# Side-chain swaps in a minibinder for an Aeromicrobium methyltransferase

The target is a SAM-dependent methyltransferase from Aeromicrobium.

Target sequence: MTAPDYFEQLYADSADPWQLAERHYEQRKYDLTLAALPRLRYARAFEPGCSIGVLTRQLATRCDELVATDPVESPLARARATVGADHVTFARGRVPDDWPDGPFDLIVLSELLYYLSAAERLEVRAAAVESLAPDGHLVLVHWRHPFEVATCTGDVAHAEMRVGDDLVAVVEHVETDFRLEVLAHA

Starting binder: NKKFKIPDNLDNLTPEQYGAFFGEKLKKILKRAGKTDPDDPEEFREAFIKHFGETEWEAYLASQ

Predicted structure:
Amino acid sequence: MTAPDYFEQLYADSADPWQLAERHYEQRKYDLTLAALPRLRYARAFEPGCSIGVLTRQLATRCDELVATDPVESPLARARATVGADHVTFARGRVPDDWPDGPFDLIVLSELLYYLSAAERLEVRAAAVESLAPDGHLVLVHWRHPFEVATCTGDVAHAEMRVGDDLVAVVEHVETDFRLEVLAHA
Amino acid sequence: NKKFKIPDNLDNLTPEQYGAFFGEKLKKILKRAGKTDPDDPEEFREAFIKHFGETEWEAYLASQ
């Protein structure tokens, strides 16, 4: 095989080098999210905005029950097939209005808050605080840069969740591109 | 993103609209959580102030 043949074969076998970098970024972010969880096991977890269930599958290994919701059915159907775990309940729902009955000792808000209005983010915060078990953890992980459809930055969204004295950060991990925080009742 | 049942600009709400809107939402939130009784006036007041503020609570009372 000559050098030109090798490079032609490489690009034919790879969709796009930029897609490889993006997959690495997302997998690393999810690995860090799981590593940041202070407890090995959680009794009942909630993940709104689960999409096709990539993070959901990893979270499922750390909890006895997991409620995963998304407002759009097509990625949800894909998540059901891909995750395939009896202890994960997938349901169609849009937060804050479709917040499930608590309590939860783990709530994961991943790449979600900046799609919500300011009023909706305030409602989500209230719902999260009220449904979080006394020893529970609230995880926030968000992209930090502005983008066209976002209603705020990830930094603003995290700051809003930390306003007041009722939550305290037990883990804080900040990178150029994303922010990851684990909050608990004060 | 998709607009819900609230006005497009939260800053344009009157105090009465804020109070009524968040009062309805908080009752639903507390019922789902099961820790605080939304029908107990003092528990509801404390929860409202915790999440939405004392100014908004006064507006809620005025709207009742």

All structures and outcomes here are computed predictions, untested by experiment.

## 1. F4->K

Should we expect the binder swap F4->K to boost binding? No, expect a large decline from the starting design. F4 sits in a loop with no lasting target contact, yet with lysine there the binder cannot be placed reliably. The ring may support the binder's own fold.

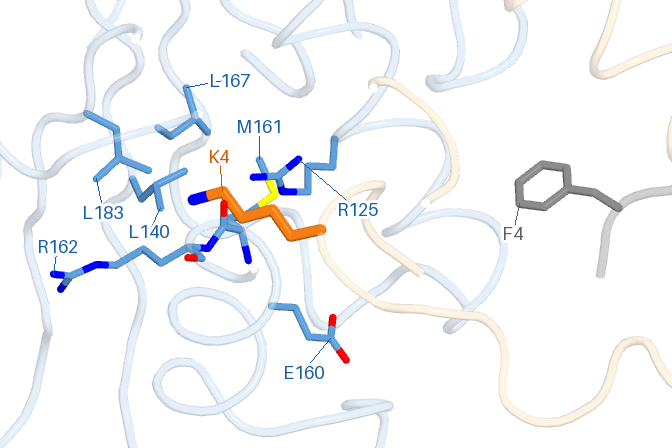
F4->K overlaid on the earlier pose, with the old side chain gray, the new one orange, and target residues including R125, E160 and M161 blue. Throughout, dashed lines are the polar contacts of just the one model drawn; the text counts only contacts that most of the models share.

## 2. Y18->M

Does Y18->M make the binder less effective? Yes, it is predicted to be far less effective. Y18, in the binder's first helix, has no consistent target partner, and the mutant has no well-defined binding position. The contacts do not explain the loss.

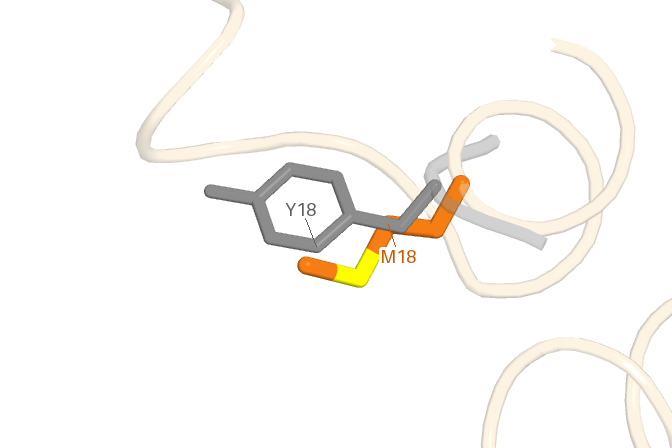
Y18->M overlaid on the earlier pose, with no target residue near enough to draw.

## 3. F21->Y

Is the F21->Y mutant a stronger or weaker binder than the starting design? A much stronger one, by prediction. In the first helix, F21 rests against target E123. Tyrosine keeps that contact and adds a hydrogen bond to E123, so the gain probably comes from offering a hydroxyl to the acidic side chain. This mutant becomes the current lead.

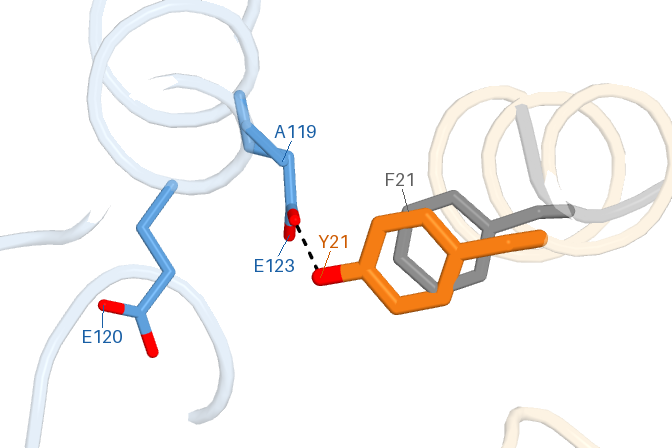
F21->Y with target A119, E120 and E123.

## 4. R32->A and A33->R

Are R32->A and A33->R together likely to improve on the current lead? No, expect a steep decline. In the lead's first helix, R32 lies against target W99 and hydrogen-bonds to the target backbone at D97, W99 and G102, while A33 touches target E130. The mutant has no dependable placement. Either trimming the arginine or crowding the alanine's site could be responsible.

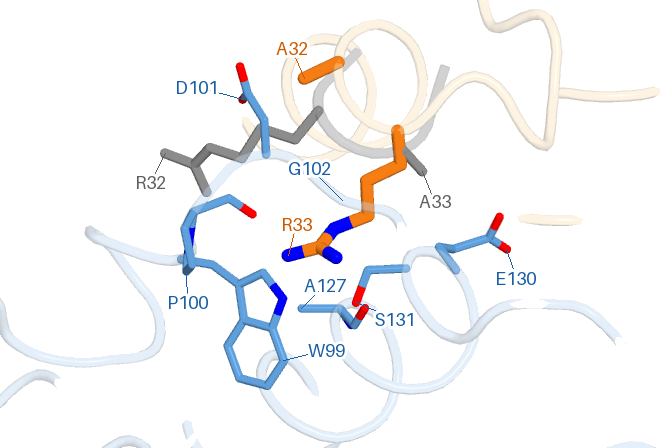
R32->A and A33->R overlaid on the earlier pose, near target W99, G102 and E130.

## 5. I29->M

Does I29->M weaken binding? Yes, predicted binding is far weaker. I29, in the first helix, nestles against target A126, A127 and E130, whereas the methionine mutant docks without any certainty. A compact, branched side chain may suit the surface over those two alanines better than a long, flexible one.

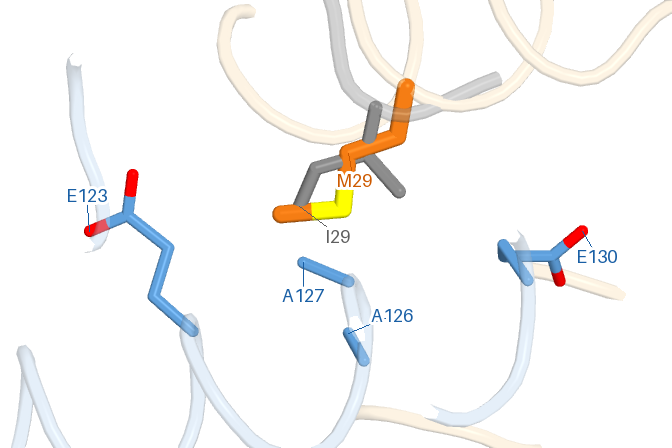
I29->M with target E123, A126, A127 and E130.

## 6. Y21->F and A33->T

Which better describes the mutant with Y21->F and A33->T: stronger than the current lead, or weaker? Much weaker in the prediction, with no clear binding position. Phenylalanine lacks the hydroxyl that bonds to target E123, and threonine adds bulk where alanine meets target E130. Mutant 3 suggests that losing the hydroxyl hurts; threonine's share is unknown.

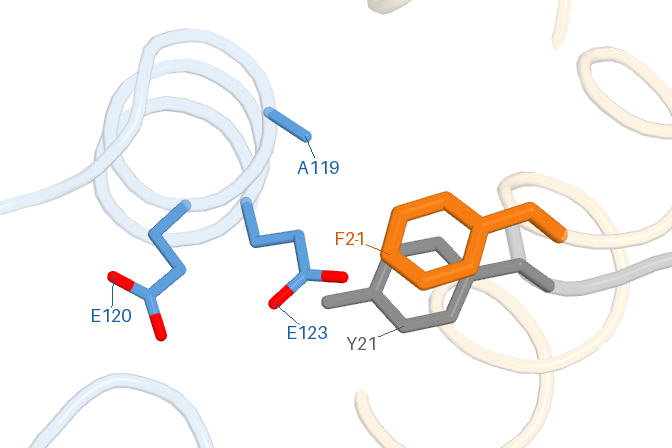
Y21->F with target A119, E120 and E123.

## 7. K25->L

Should we expect K25->L to strengthen binding? No, expect a large drop. K25, in the first helix, forms a salt bridge with target D97 and leans on target E123. The mutant docks differently, with its leucine against target E160 and V163. The positive charge probably helps locate the binder on the original acidic patch.

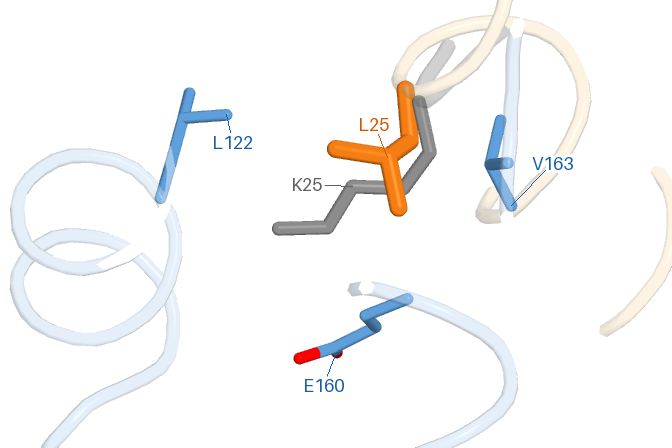
K25->L with the old binder overlaid on the new pose, near target L122, E160 and V163.

## 8. R32->P

Does R32->P leave the binder less effective? Yes, far less, according to the model. Arginine's contacts with target D97, W99 and G102 give way to an uncertain placement. Proline lacks both arginine's reach and the backbone NH that a helix uses, so the cause could be lost contacts, a distorted first helix, or both.

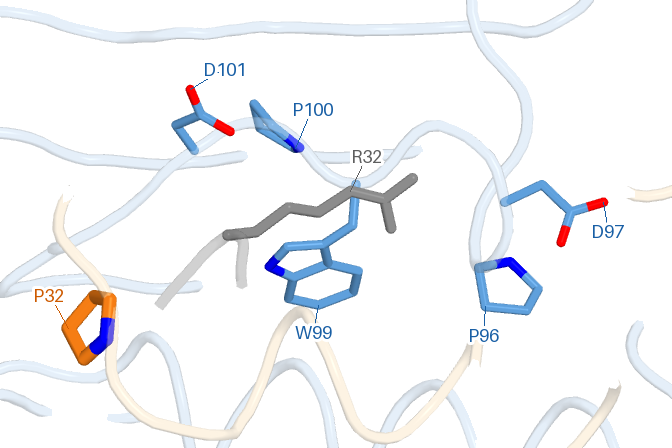
R32->P overlaid on the earlier pose, near target D97, W99 and D101.

## 9. I29->F

Is the I29->F mutant stronger or weaker than the current lead? Its computed binding is much weaker. Isoleucine fits against target A126, A127 and E130, but phenylalanine yields no convincing complex. Since both methionine and phenylalanine are nonpolar, shape seems to matter here as well as hydrophobicity.

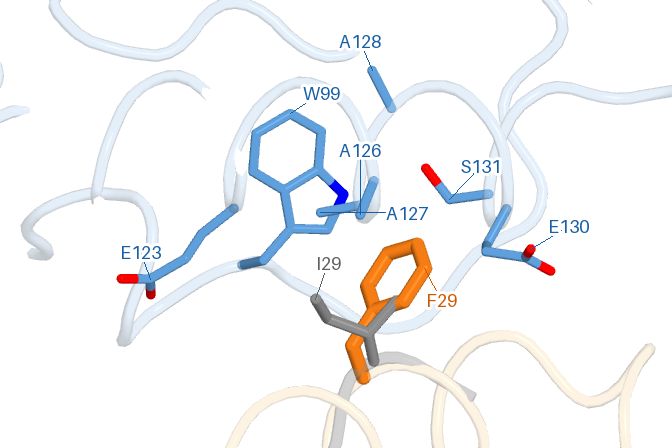
I29->F overlaid on the earlier pose, near target A126, A127 and E130.

## 10. L10->K and K35->M

Can we expect a boost from L10->K with K35->M? No, expect a sharp decline. Both positions lie in binder loops: L10 grazes target S117 and A119, and K35 hydrogen-bonds to the backbone of target E130. Methionine's side chain cannot donate that bond, while lysine puts a charge at a nonpolar position. The mutant's placement is unresolved, and neither swap can be singled out.

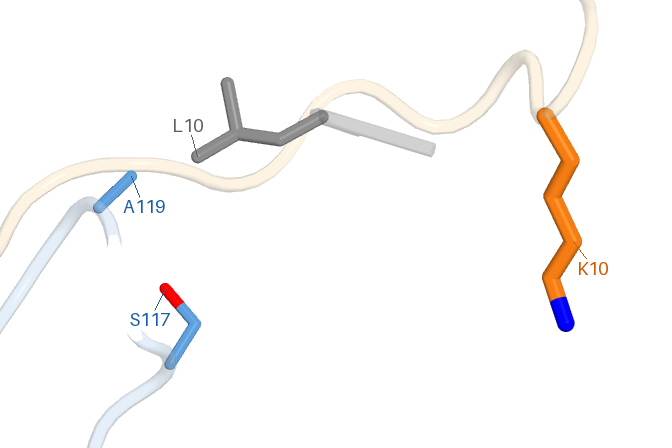
L10->K overlaid on the earlier pose, near target S117 and A119.

## 11. Y18->M and F22->L

Do Y18->M and F22->L together make the binder less effective? No, it is predicted to be far more effective. In the current lead's first helix, F22 touches target A119 and Y18 has no regular partner. Now M18 takes over target A119 and L22 meets target L122, pairing nonpolar side chains at both spots.

Binder L10, Y21 and R32 also gain contacts with target E120, A119 and D101, respectively, although R32 loses its hydrogen bonds to the target backbone. Y18->M fares badly in mutant 2, so its effect may depend on having L22 or Y21 nearby. Both swaps join Y21 in the current lead.

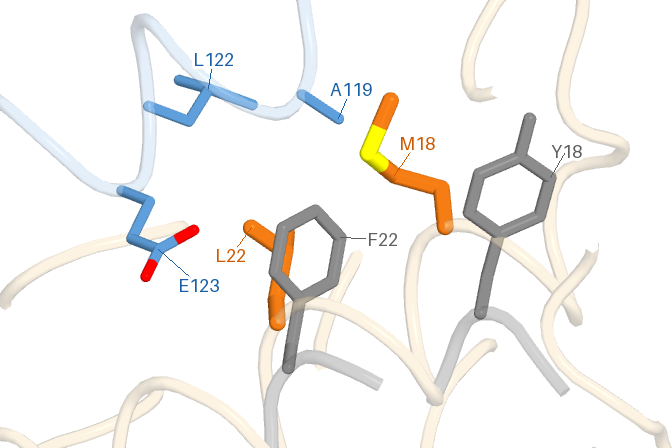
Y18->M and F22->L with target A119, L122 and E123.

## 12. A33->R

Does A33->R alone give a stronger or weaker binder than the current lead? A much weaker one is predicted. Arginine keeps alanine's contact with target E130 and adds a hydrogen bond to its backbone, but binder K35 loses its own bond to that backbone. The larger side chain may crowd its neighbors, so an added bond need not be a net gain.

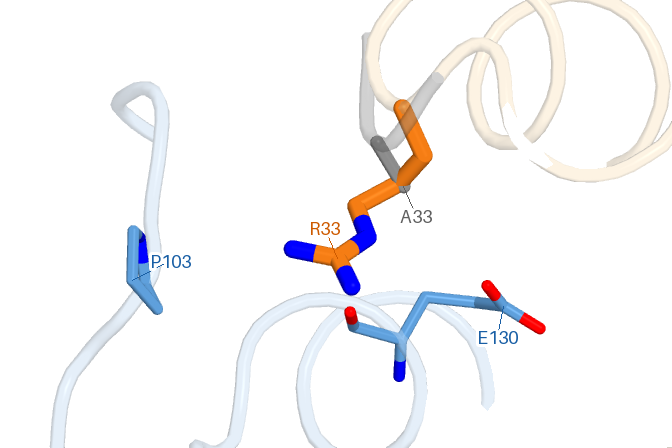
A33->R with target P103 and E130.

## 13. E56->L

Should we expect E56->L to boost binding? Yes, a boost is predicted. E56, in the binder's third helix, makes no persistent target contact, while leucine just brushes target L122. So light a touch is only a partial explanation, but replacing a charge beside this nonpolar patch may help. The current lead now also carries L56.

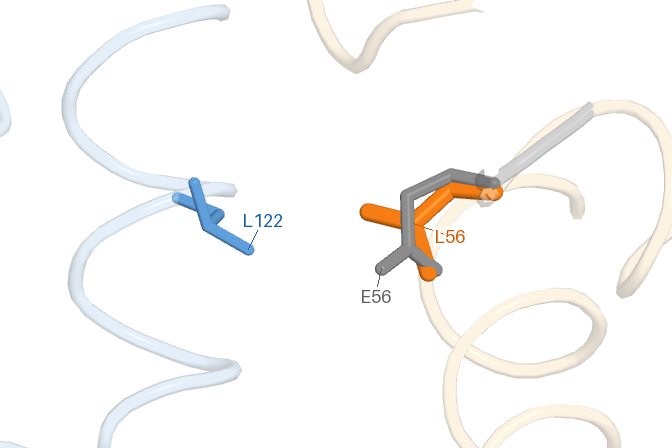
E56->L with target L122.

## 14. I29->R and R32->A

Do I29->R and R32->A together impair binding? Yes, modelled binding falls steeply. R29 forms a salt bridge with target E123 and still touches target A127, but gives up isoleucine's contacts with target A126 and E130. A32 no longer reaches target W99 or D101, and binder L30 loses touch with target E130. The salt bridge apparently cannot offset the lost packing, though each swap's share is unclear.

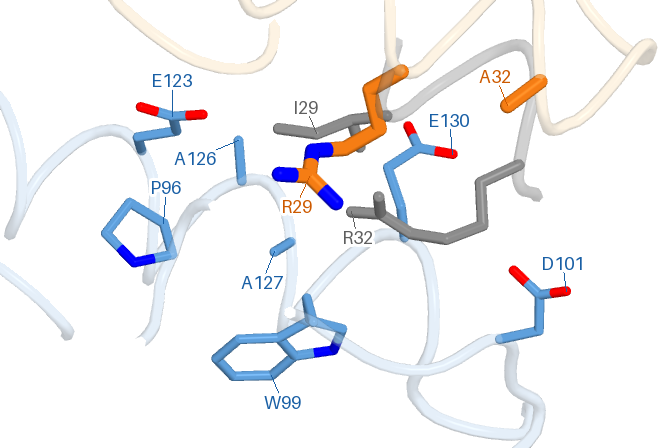
I29->R and R32->A with target W99, D101, E123, A127 and E130.

## 15. I29->Y

Which describes the I29->Y mutant: stronger than the current lead, or weaker? Weaker, by prediction. Tyrosine hydrogen-bonds to target E123 and the backbone of target P96, and keeps contact with target A127 and E130, but leaves A126. Binder R32 trades its packing against target W99 and D101 for a backbone hydrogen bond and a salt bridge, respectively. These polar gains seem to be worth less than isoleucine's close fit.

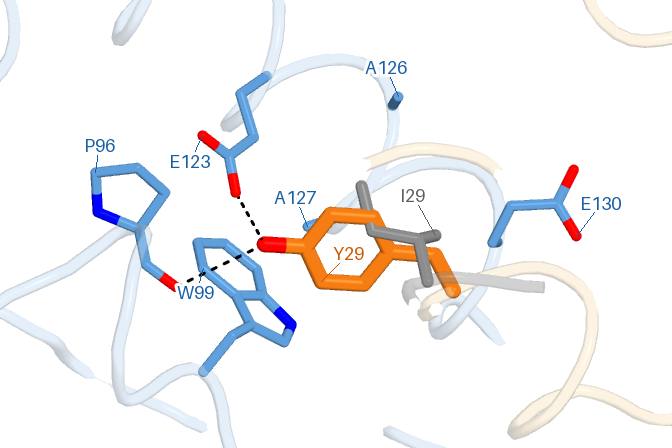
I29->Y with target P96, E123, A126, A127 and E130.

## 16. F52->V

Is F52->V likely to improve binding? No, expect a large decline. F52, in the binder's second helix, spans target L122 and A126, and the valine mutant cannot be positioned with any assurance. Valine is probably too short to cover that nonpolar stretch.

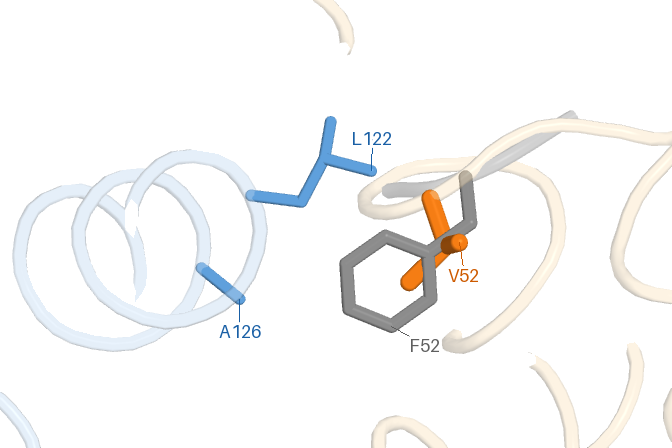
F52->V overlaid on the earlier pose, near target L122 and A126.

## What this target wants from a binder

The best design overall is mutant 13, which carries Y18->M, F21->Y, F22->L and E56->L. It has a confidently modelled interface and is predicted to bind far better than the start.

Final binder: NKKFKIPDNLDNLTPEQMGAYLGEKLKKILKRAGKTDPDDPEEFREAFIKHFGETLWEAYLASQ

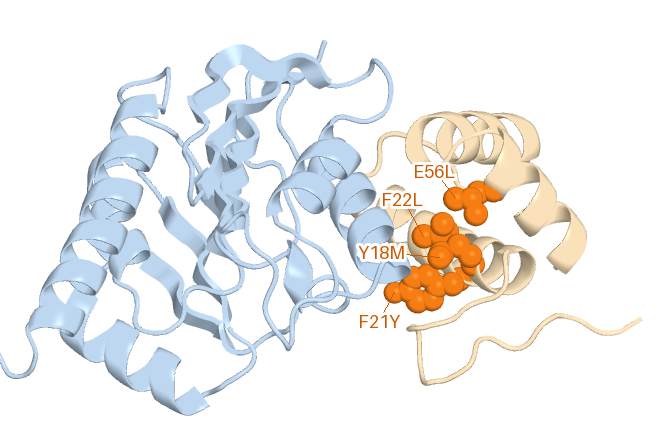
The whole final complex, with the target pale blue, the binder pale orange and side chains that differ from the start as orange spheres.

The predictions favor nonpolar side chains fitted along the target helix from A119 to E130. Binder M18 and L22, favored as a pair, cover target A119 and L122. The aromatic F52 spans target L122 and A126, with binder L56 at the edge, and the compact, branched I29 sits over target A126 and A127.

Around that strip, they favor polar partners for the target's acidic residues: the Y21 hydroxyl for target E123 and the K25 charge for target D97. The long R32 side chain lies against target W99 and D101. Binder H51, never varied, hydrogen-bonds to target E130, which binder L30 and the small A33 also touch.

The predictions argue against longer or bulkier side chains at binder position 29, even ones that add polar bonds. They also disfavor lysine at 4, leucine at 25, proline at 32, arginine at 33 and valine at 52.